User: The target is the RNA-binding protein KhpA from an Armatimonadota bacterium.

Target sequence: MGYGEFVEYCVKGLVANPEAVDIEVIEEGDAYVVRIKTDPEDVGKVIGKNGRLITAIRSIVSAAAEKKGEKAFVKVLTDSDE

Starting antibody Fv, with VH and VL each numbered sequentially: VH: QVQLQQSGGGSVKPGGSLKLSCSASGFTSRTFFMSWVRQTPEKRLEWVASMINGNVESYPDTVKGRFTISRDTVKNIVYLQMSSLRSEDTAMYYCVRKYKGPHYWGQGTTVTVSS VL: DVLLTQTPLSLPVSLGEQASISCRSSQSLLQLGGEDNLEWYLQKPGQSPKLLIYKVSNRFSGVPDRFSGSGSGTDFTLKISRVEAEDLGIYYCFQGDDIPLTFGGGTKLEIK

Predicted starting complex, target first:
Amino acid sequence: MGYGEFVEYCVKGLVANPEAVDIEVIEEGDAYVVRIKTDPEDVGKVIGKNGRLITAIRSIVSAAAEKKGEKAFVKVLTDSDE
Amino acid sequence: QVQLQQSGGGSVKPGGSLKLSCSASGFTSRTFFMSWVRQTPEKRLEWVASMINGNVESYPDTVKGRFTISRDTVKNIVYLQMSSLRSEDTAMYYCVRKYKGPHYWGQGTTVTVSS
Amino acid sequence: DVLLTQTPLSLPVSLGEQASISCRSSQSLLQLGGEDNLEWYLQKPGQSPKLLIYKVSNRFSGVPDRFSGSGSGTDFTLKISRVEAEDLGIYYCFQGDDIPLTFGGGTKLEIK
Repeated sequence: MGYGEFVEYCVKGLVANPEAVDIEVIEEGDAYVVRIKTDPEDVGKVIGKNGRLITAIRSIVSAAAEKKGEKAFVKVLTDSDE
Repeated sequence: QVQLQQSGGGSVKPGGSLKLSCSASGFTSRTFFMSWVRQTPEKRLEWVASMINGNVESYPDTVKGRFTISRDTVKNIVYLQMSSLRSEDTAMYYCVRKYKGPHYWGQGTTVTVSS
Repeated sequence: DVLLTQTPLSLPVSLGEQASISCRSSQSLLQLGGEDNLEWYLQKPGQSPKLLIYKVSNRFSGVPDRFSGSGSGTDFTLKISRVEAEDLGIYYCFQGDDIPLTFGGGTKLEIK
């Protein structure tokens, strides 16, 4: 199971509109970046209270990447970032 | 042009309550990431609350259970309800919103908690 | 938590000199989403903090080009190429992409 597939599985389980979930894995330098887009009204459901949900997802992705000798990061993209 | 206009604040005794308001205009993003930040008399900046889409709230332990962030989506106002106020809550309070890259700040509202 | 440590705490300069302020994070900001989202603010006496730089190196609208930001990962720098009297005040670095949002302790820029 790749980083994108894992993150997609988690995010679709957290949001109200799973059909709007768009996961893109890109390479930047020596790392993978898993980019999450959702329905804007679902952003909080991915981040979670006190950031606990996105932190958990990041921790698992980071641990899986370290085992492979890789770096992988997770970012929730919003129209506030553009 | 985006703007955050603050109101509320003032002086209260320890144990008192205040409600701060932050009115937003000109923001067109569908995402909402609003925070309250305070600056102590010692000029230290501290985060005290955030709200993200879906009314997901976050607080540091120092204010958890005493402060509540909320919003009126029709009026585009974000509130900070402060209860059980202590002298260490004395600060200038700012609302802060991420929008198309940078964060935008309100003008600040003074809260003084003293006997 | 992402701790931001600024140095120096106080920076006396002469007008026209270059000033350099450091901000170090306790963990790489890249780990928060694959990019550095560090901001720099100036608070002049009697005013609220005002944004100078966002995303490490982007000058906010109206900010003079004598202000520049650089760095990546854990080490970030704000430089003022020629200090003017209007640049005096307290400078803060800030990260707002990870909860808790965190600020540097501030650097006071003052004239010798």

Advisor: All structures and binding outcomes here are computed predictions, not laboratory measurements.

User: What happens with VH R30->N + VH Y99->T + VH G101->K?

Advisor: This mutant is expected to be a much weaker binder than the starting design. Originally, VH R30 rests against target P40 and hydrogen-bonds through its backbone to target D79. VH G101 pairs backbones with target S80, which VH Y99 grazes. The mutant has no reliable pose, and no single mutation can be blamed.

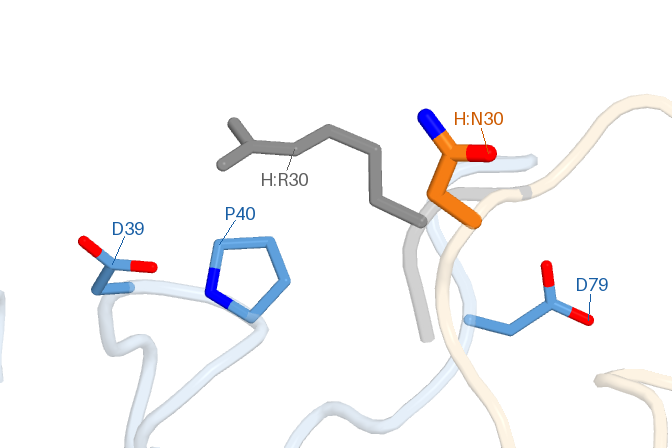
VH R30->N near target D39, P40 and D79, with the old side chain gray, the new one orange and target residues blue. Throughout, dashed lines are the polar contacts of just the one model drawn; the discussion ignores those that don't recur across predictions.

User: And VH S58->E + VL G33->D + VL N37->D?

Advisor: A much weaker binder is expected. VH S58 starts out hydrogen-bonded to the backbone of target N50, while VL G33 and N37 lightly touch target K75. Three added acids may be hard to accommodate, but their contacts cannot be modelled confidently.

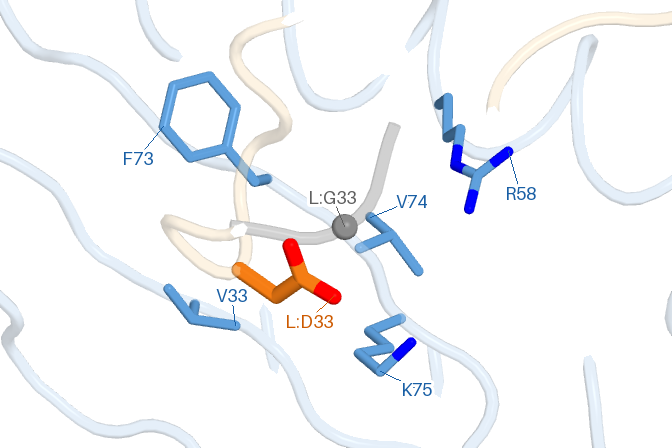
VL G33->D overlaid on the earlier pose, near target R58, F73 and K75.

User: What about VH S58->H + VH G101->H + VL E35->W?

Advisor: It too is expected to be a much weaker binder. Rings replace small residues beside target N50 and S80, and tryptophan cannot reproduce the salt bridge from VL E35 to target K75. Crowding is plausible, though the new pose is too uncertain to show it.

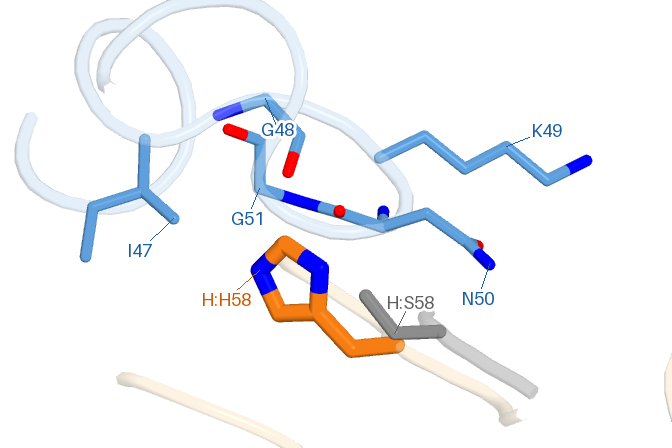
VH S58->H overlaid on the earlier pose, beside target I47 through G51.

User: How does VH N53->D + VL L30->W + VL Q31->I fare?

Advisor: The expectation is a much weaker binder, with no dependable pose. In the starting design, VH N53 hydrogen-bonds to target P40, E41 and G44, while VL L30 and Q31 lean on target F73. Aspartate might repel target E41, but its effect is not isolated.

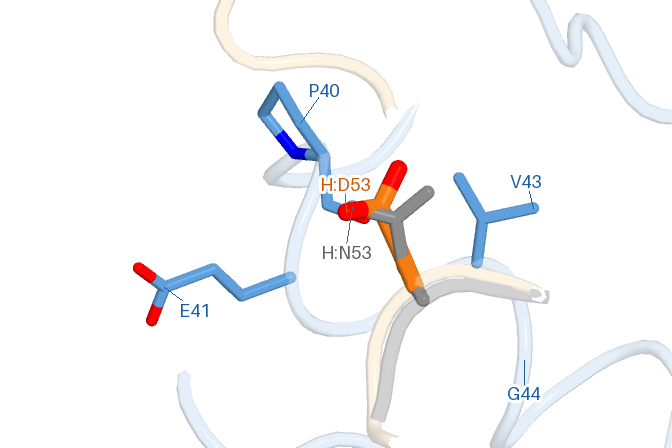
VH N53->D beside target P40, E41, V43 and G44.

User: And VH V56->T + VL Q31->E + VL G33->E?

Advisor: This is expected to be a much weaker binder, so the starting design remains the current lead. VH V56 lies against target G44, G48 and K49, and both VL positions sit near target F73. Extra polarity may suit these surfaces poorly, although the mutant cannot be placed reliably.

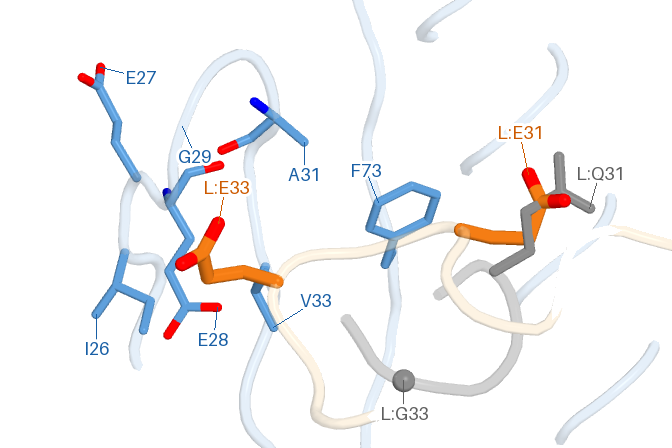
VL Q31->E + VL G33->E overlaid on the earlier pose, near target E27, E28 and F73.

User: What does VL P100->L do?

Advisor: The mutant is expected to be a stronger binder and becomes the current lead. Neither residue at this CDR-L3 position steadily contacts the target, so replacing rigid proline may help by letting the loop resettle. VL D98 gains packing against target I47, VL I99 shifts from target N50 to G51, and VH K100 reaches target E82. The salt bridge from VL E35 to target K75 is lost.

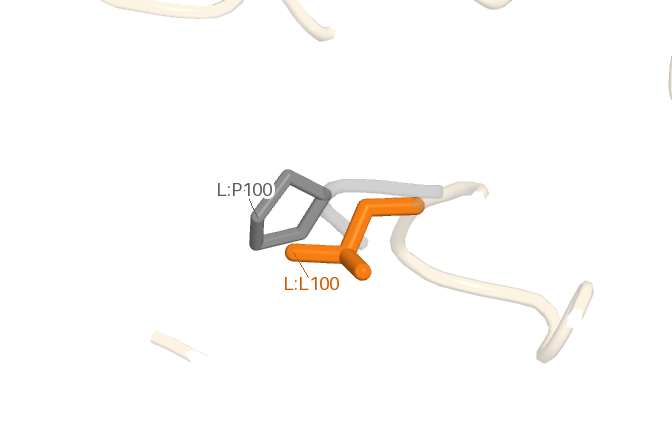
VL P100->L, with no target residue close enough to draw.

User: How about VH Y99->R?

Advisor: A much weaker binder than the current lead is expected. Tyrosine only brushes target S80, whereas arginine hydrogen-bonds to the backbone of target E82. Despite other new contacts, VH K100 and G101 lose their backbone bonds to target S80, and VH K98 loses its salt bridge to target D81. Disturbing this CDR-H3 grip probably outweighs the gains.

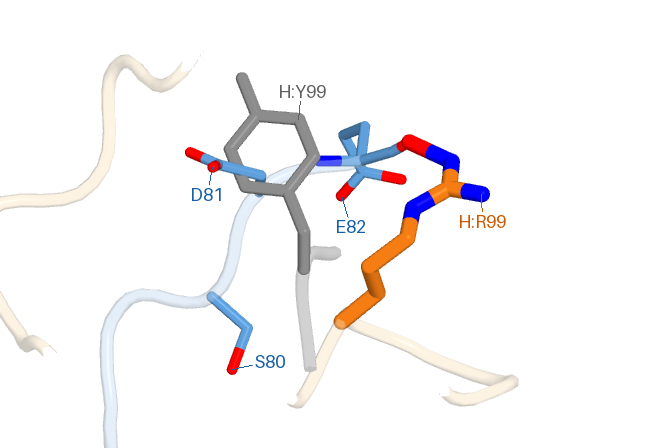
VH Y99->R beside target S80, D81 and E82.

User: What happens with VH T31->S + VH Y59->N + VL Q31->L?

Advisor: It is expected to be a stronger binder, and all three mutations carry forward. Each position keeps its target partners: T78 and D79 for VH S31, N50 for the VH N59 backbone, and F73 for VL L31. Elsewhere, VL E35 regains its bridge to target K75, though close to the like charge of target D81, and the VL G33 backbone bonds to target R58. Leucine may suit the aromatic ring better, but this mutant cannot apportion credit.

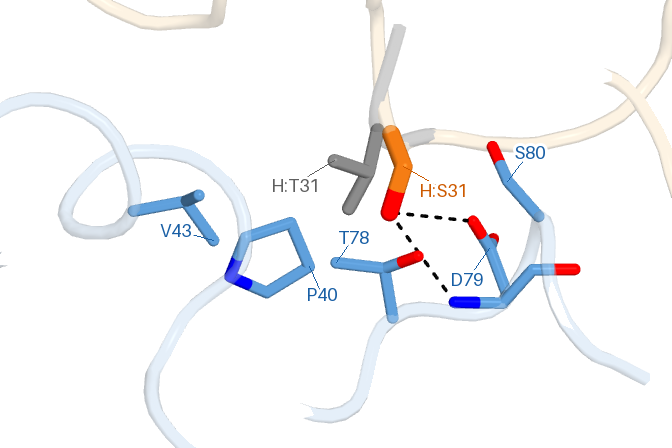
VH T31->S near target P40, T78, D79 and S80.

User: And VH S58->R?

Advisor: That is expected to give a much weaker binder. Arginine still touches target N50 but lacks serine's hydrogen bond to its backbone. VH E57 also loses its backbone bond to that residue, and VH I52 and V56 lose packing against target G44 and G48, respectively. The long side chain may push CDR-H2 away.

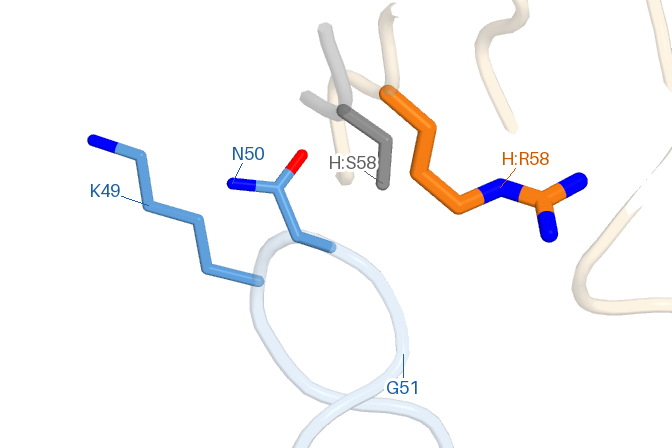
VH S58->R beside target K49, N50 and G51.

User: What about VL K55->R?

Advisor: A weaker binder is expected. Lysine scarcely reaches target D81, while arginine hydrogen-bonds to its backbone. However, the contacts from VH K100 to target E82 and from VL G33 to target R58 disappear, so the new bond may come at the expense of the wider fit.

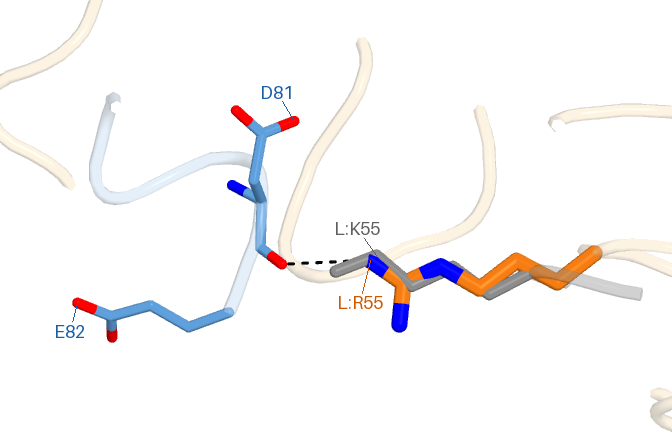
VL K55->R near target D81 and E82.

User: How does VH S29->M fare?

Advisor: This mutant is expected to be a much weaker binder. Serine sits against target D79, but methionine finds no steady partner. VH R30 trades target P40 and D79 for a salt bridge to target E41, and VH S31 leaves target T78, suggesting that the added bulk displaces CDR-H1.

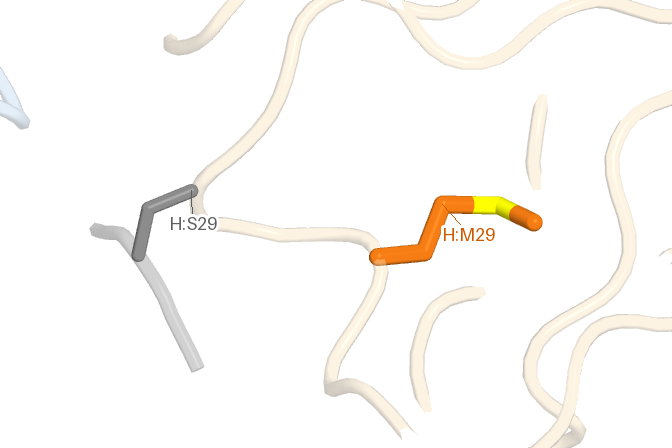
VH S29->M with the old binder overlaid on the new pose and no target residue close enough to draw.

User: And VL E35->D?

Advisor: It is expected to be about as strong a binder, and the current lead keeps glutamate. Both acids pack against target K75 and form a salt bridge with it. The shorter aspartate avoids the nearby negative charge of target D81, with no evident benefit.

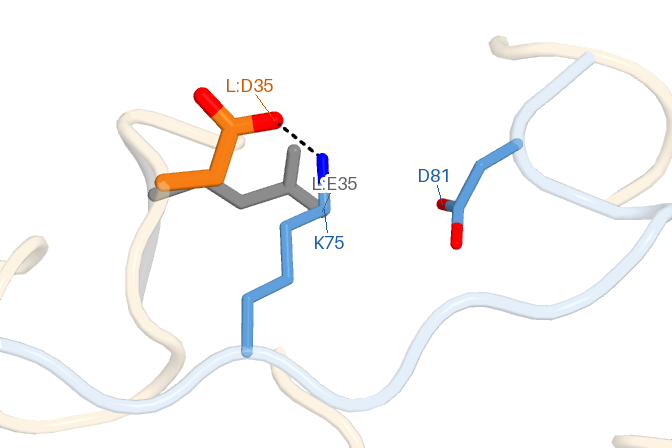
VL E35->D near target K75 and D81.

User: What does VH S31->Q do?

Advisor: The expected result is a weaker binder. Serine hydrogen-bonds to target D79 through both side chain and backbone. Glutamine instead bonds to that residue's backbone and spreads over target P40, T78 and D79. Some neighbors gain contacts, but backbone bonds from VH E57 to target N50 and VH K100 to target S80 are lost, perhaps because the larger residue shifts the fit.

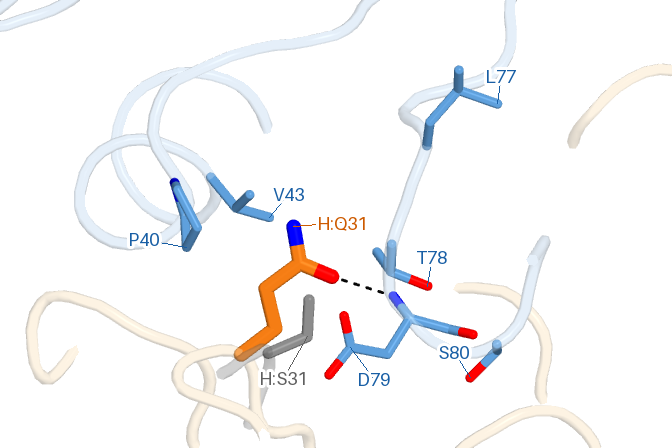
VH S31->Q among target P40, T78, D79 and S80.

User: How about VH I52->T?

Advisor: It is expected to be a weaker binder. Isoleucine fits against target G44 and I47, whereas threonine only skims target V43 and G44. VH F33 picks up contacts with target I47 and T78, apparently too little to replace the lost hydrophobic packing.

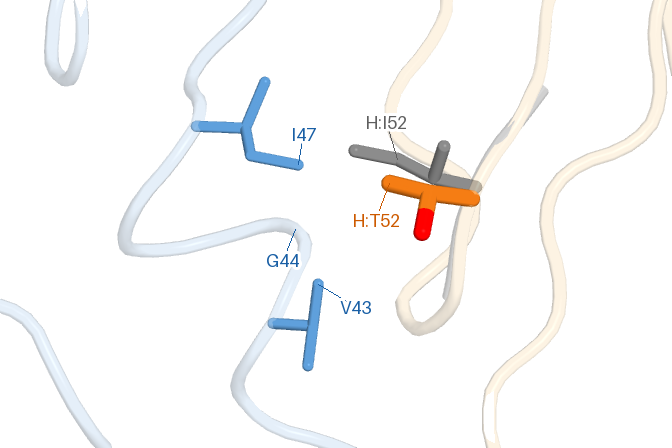
VH I52->T beside target V43, G44 and I47.

User: And VH K100->A?

Advisor: A weaker binder is expected here as well. The backbone bond to target S80 survives, but lysine's packing against target E82 goes, as do some CDR-L1 contacts with target R58 and K75. A long, positive side chain plausibly suits the target's acidic tail.

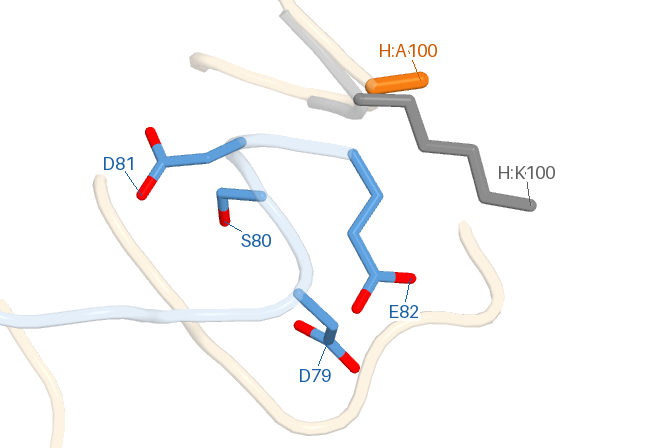
VH K100->A beside target D79 through E82.

User: What happens with VH S58->A?

Advisor: This mutant is expected to be a stronger binder and becomes the current lead. Alanine gives up the hydrogen bond to the target N50 backbone but stays packed against that residue. VH K98 gains contact with target S80 and VL I99 with target I47, while CDR-H1 loses some packing against target T78 and D79. Given the arginine result, small size seems to matter more here than the hydroxyl.

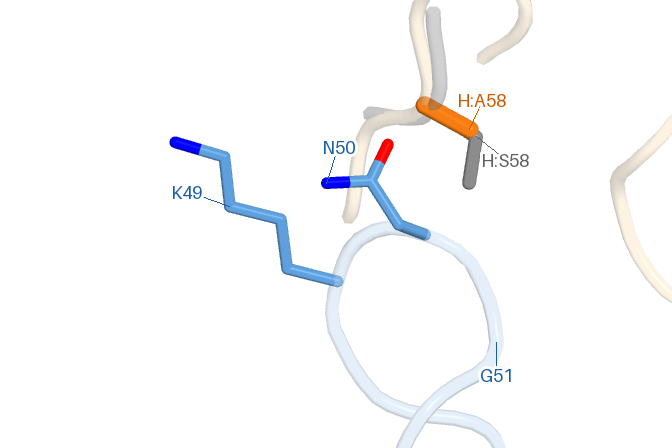
VH S58->A beside target K49, N50 and G51.

User: What about VH G54->K + VH K100->T + VL G34->V?

Advisor: A much weaker binder is expected. VH G54 grazes target E41 and VH K100 pairs backbones with target S80, but neither replacement holds a steady contact. VL position 34 stays marginal near target F73. VH S31 also loses its bonds to target S80, suggesting a looser hold on the tail that cannot be assigned to one mutation.

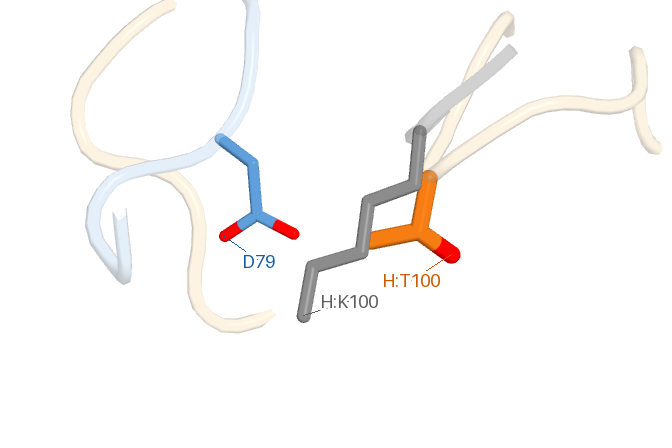
VH K100->T near target D79, with the old binder overlaid on the new pose.

User: And VH N59->Y?

Advisor: Restoring tyrosine is expected to give a much weaker binder, so asparagine stays. Both residues bond to target N50 through their backbone, and only the packing of VL E35 against target K75 is lost. Asparagine matters in this background, but the contacts do not explain so large an effect.

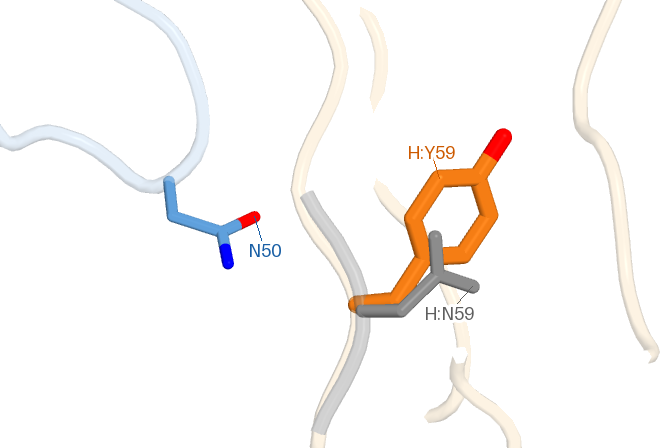
VH N59->Y beside target N50.

User: Which design is best overall?

Advisor: The current lead, carrying VH T31->S + VH S58->A + VH Y59->N + VL Q31->L + VL P100->L, is expected to be a much stronger binder than the starting design, and its interface is confidently predicted.

Final sequence: VH: QVQLQQSGGGSVKPGGSLKLSCSASGFTSRSFFMSWVRQTPEKRLEWVASMINGNVEANPDTVKGRFTISRDTVKNIVYLQMSSLRSEDTAMYYCVRKYKGPHYWGQGTTVTVSS VL: DVLLTQTPLSLPVSLGEQASISCRSSQSLLLLGGEDNLEWYLQKPGQSPKLLIYKVSNRFSGVPDRFSGSGSGTDFTLKISRVEAEDLGIYYCFQGDDILLTFGGGTKLEIK

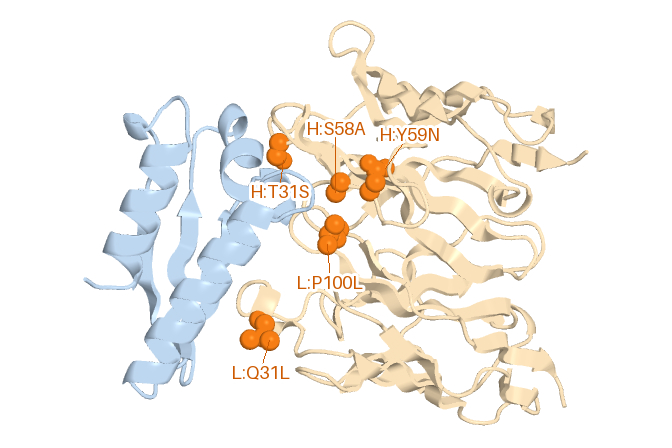
The whole final complex, with the target pale blue, the binder pale orange and side chains that differ from the start as orange spheres.

User: What does this target want from a binder?

Advisor: Along the target's acidic tail, D79 to E82, the predictions favor small serines at VH 29 and 31, lysines at VH 98 and 100, and intact backbone bonds from VH K100 and G101 to target S80. Nearby, VH R30 bridges to target D39.

Across target P40 to N50, they favor hydrophobic VH I52 and V56, asparagines at VH 53 and 59, and a small alanine at VH 58. In VL, L30 and L31 cover target F73, D98 pairs with target R58, I99 meets target I47, and either acid at position 35 serves target K75. Leucine is favored over proline at VL 100, apparently indirectly.

The predictions disfavor bulk at VH 29, 31 and 58, threonine at VH 52, tyrosine at VH 59, and arginine at VH 99 or VL 55, where a new hydrogen bond comes with the loss of established contacts.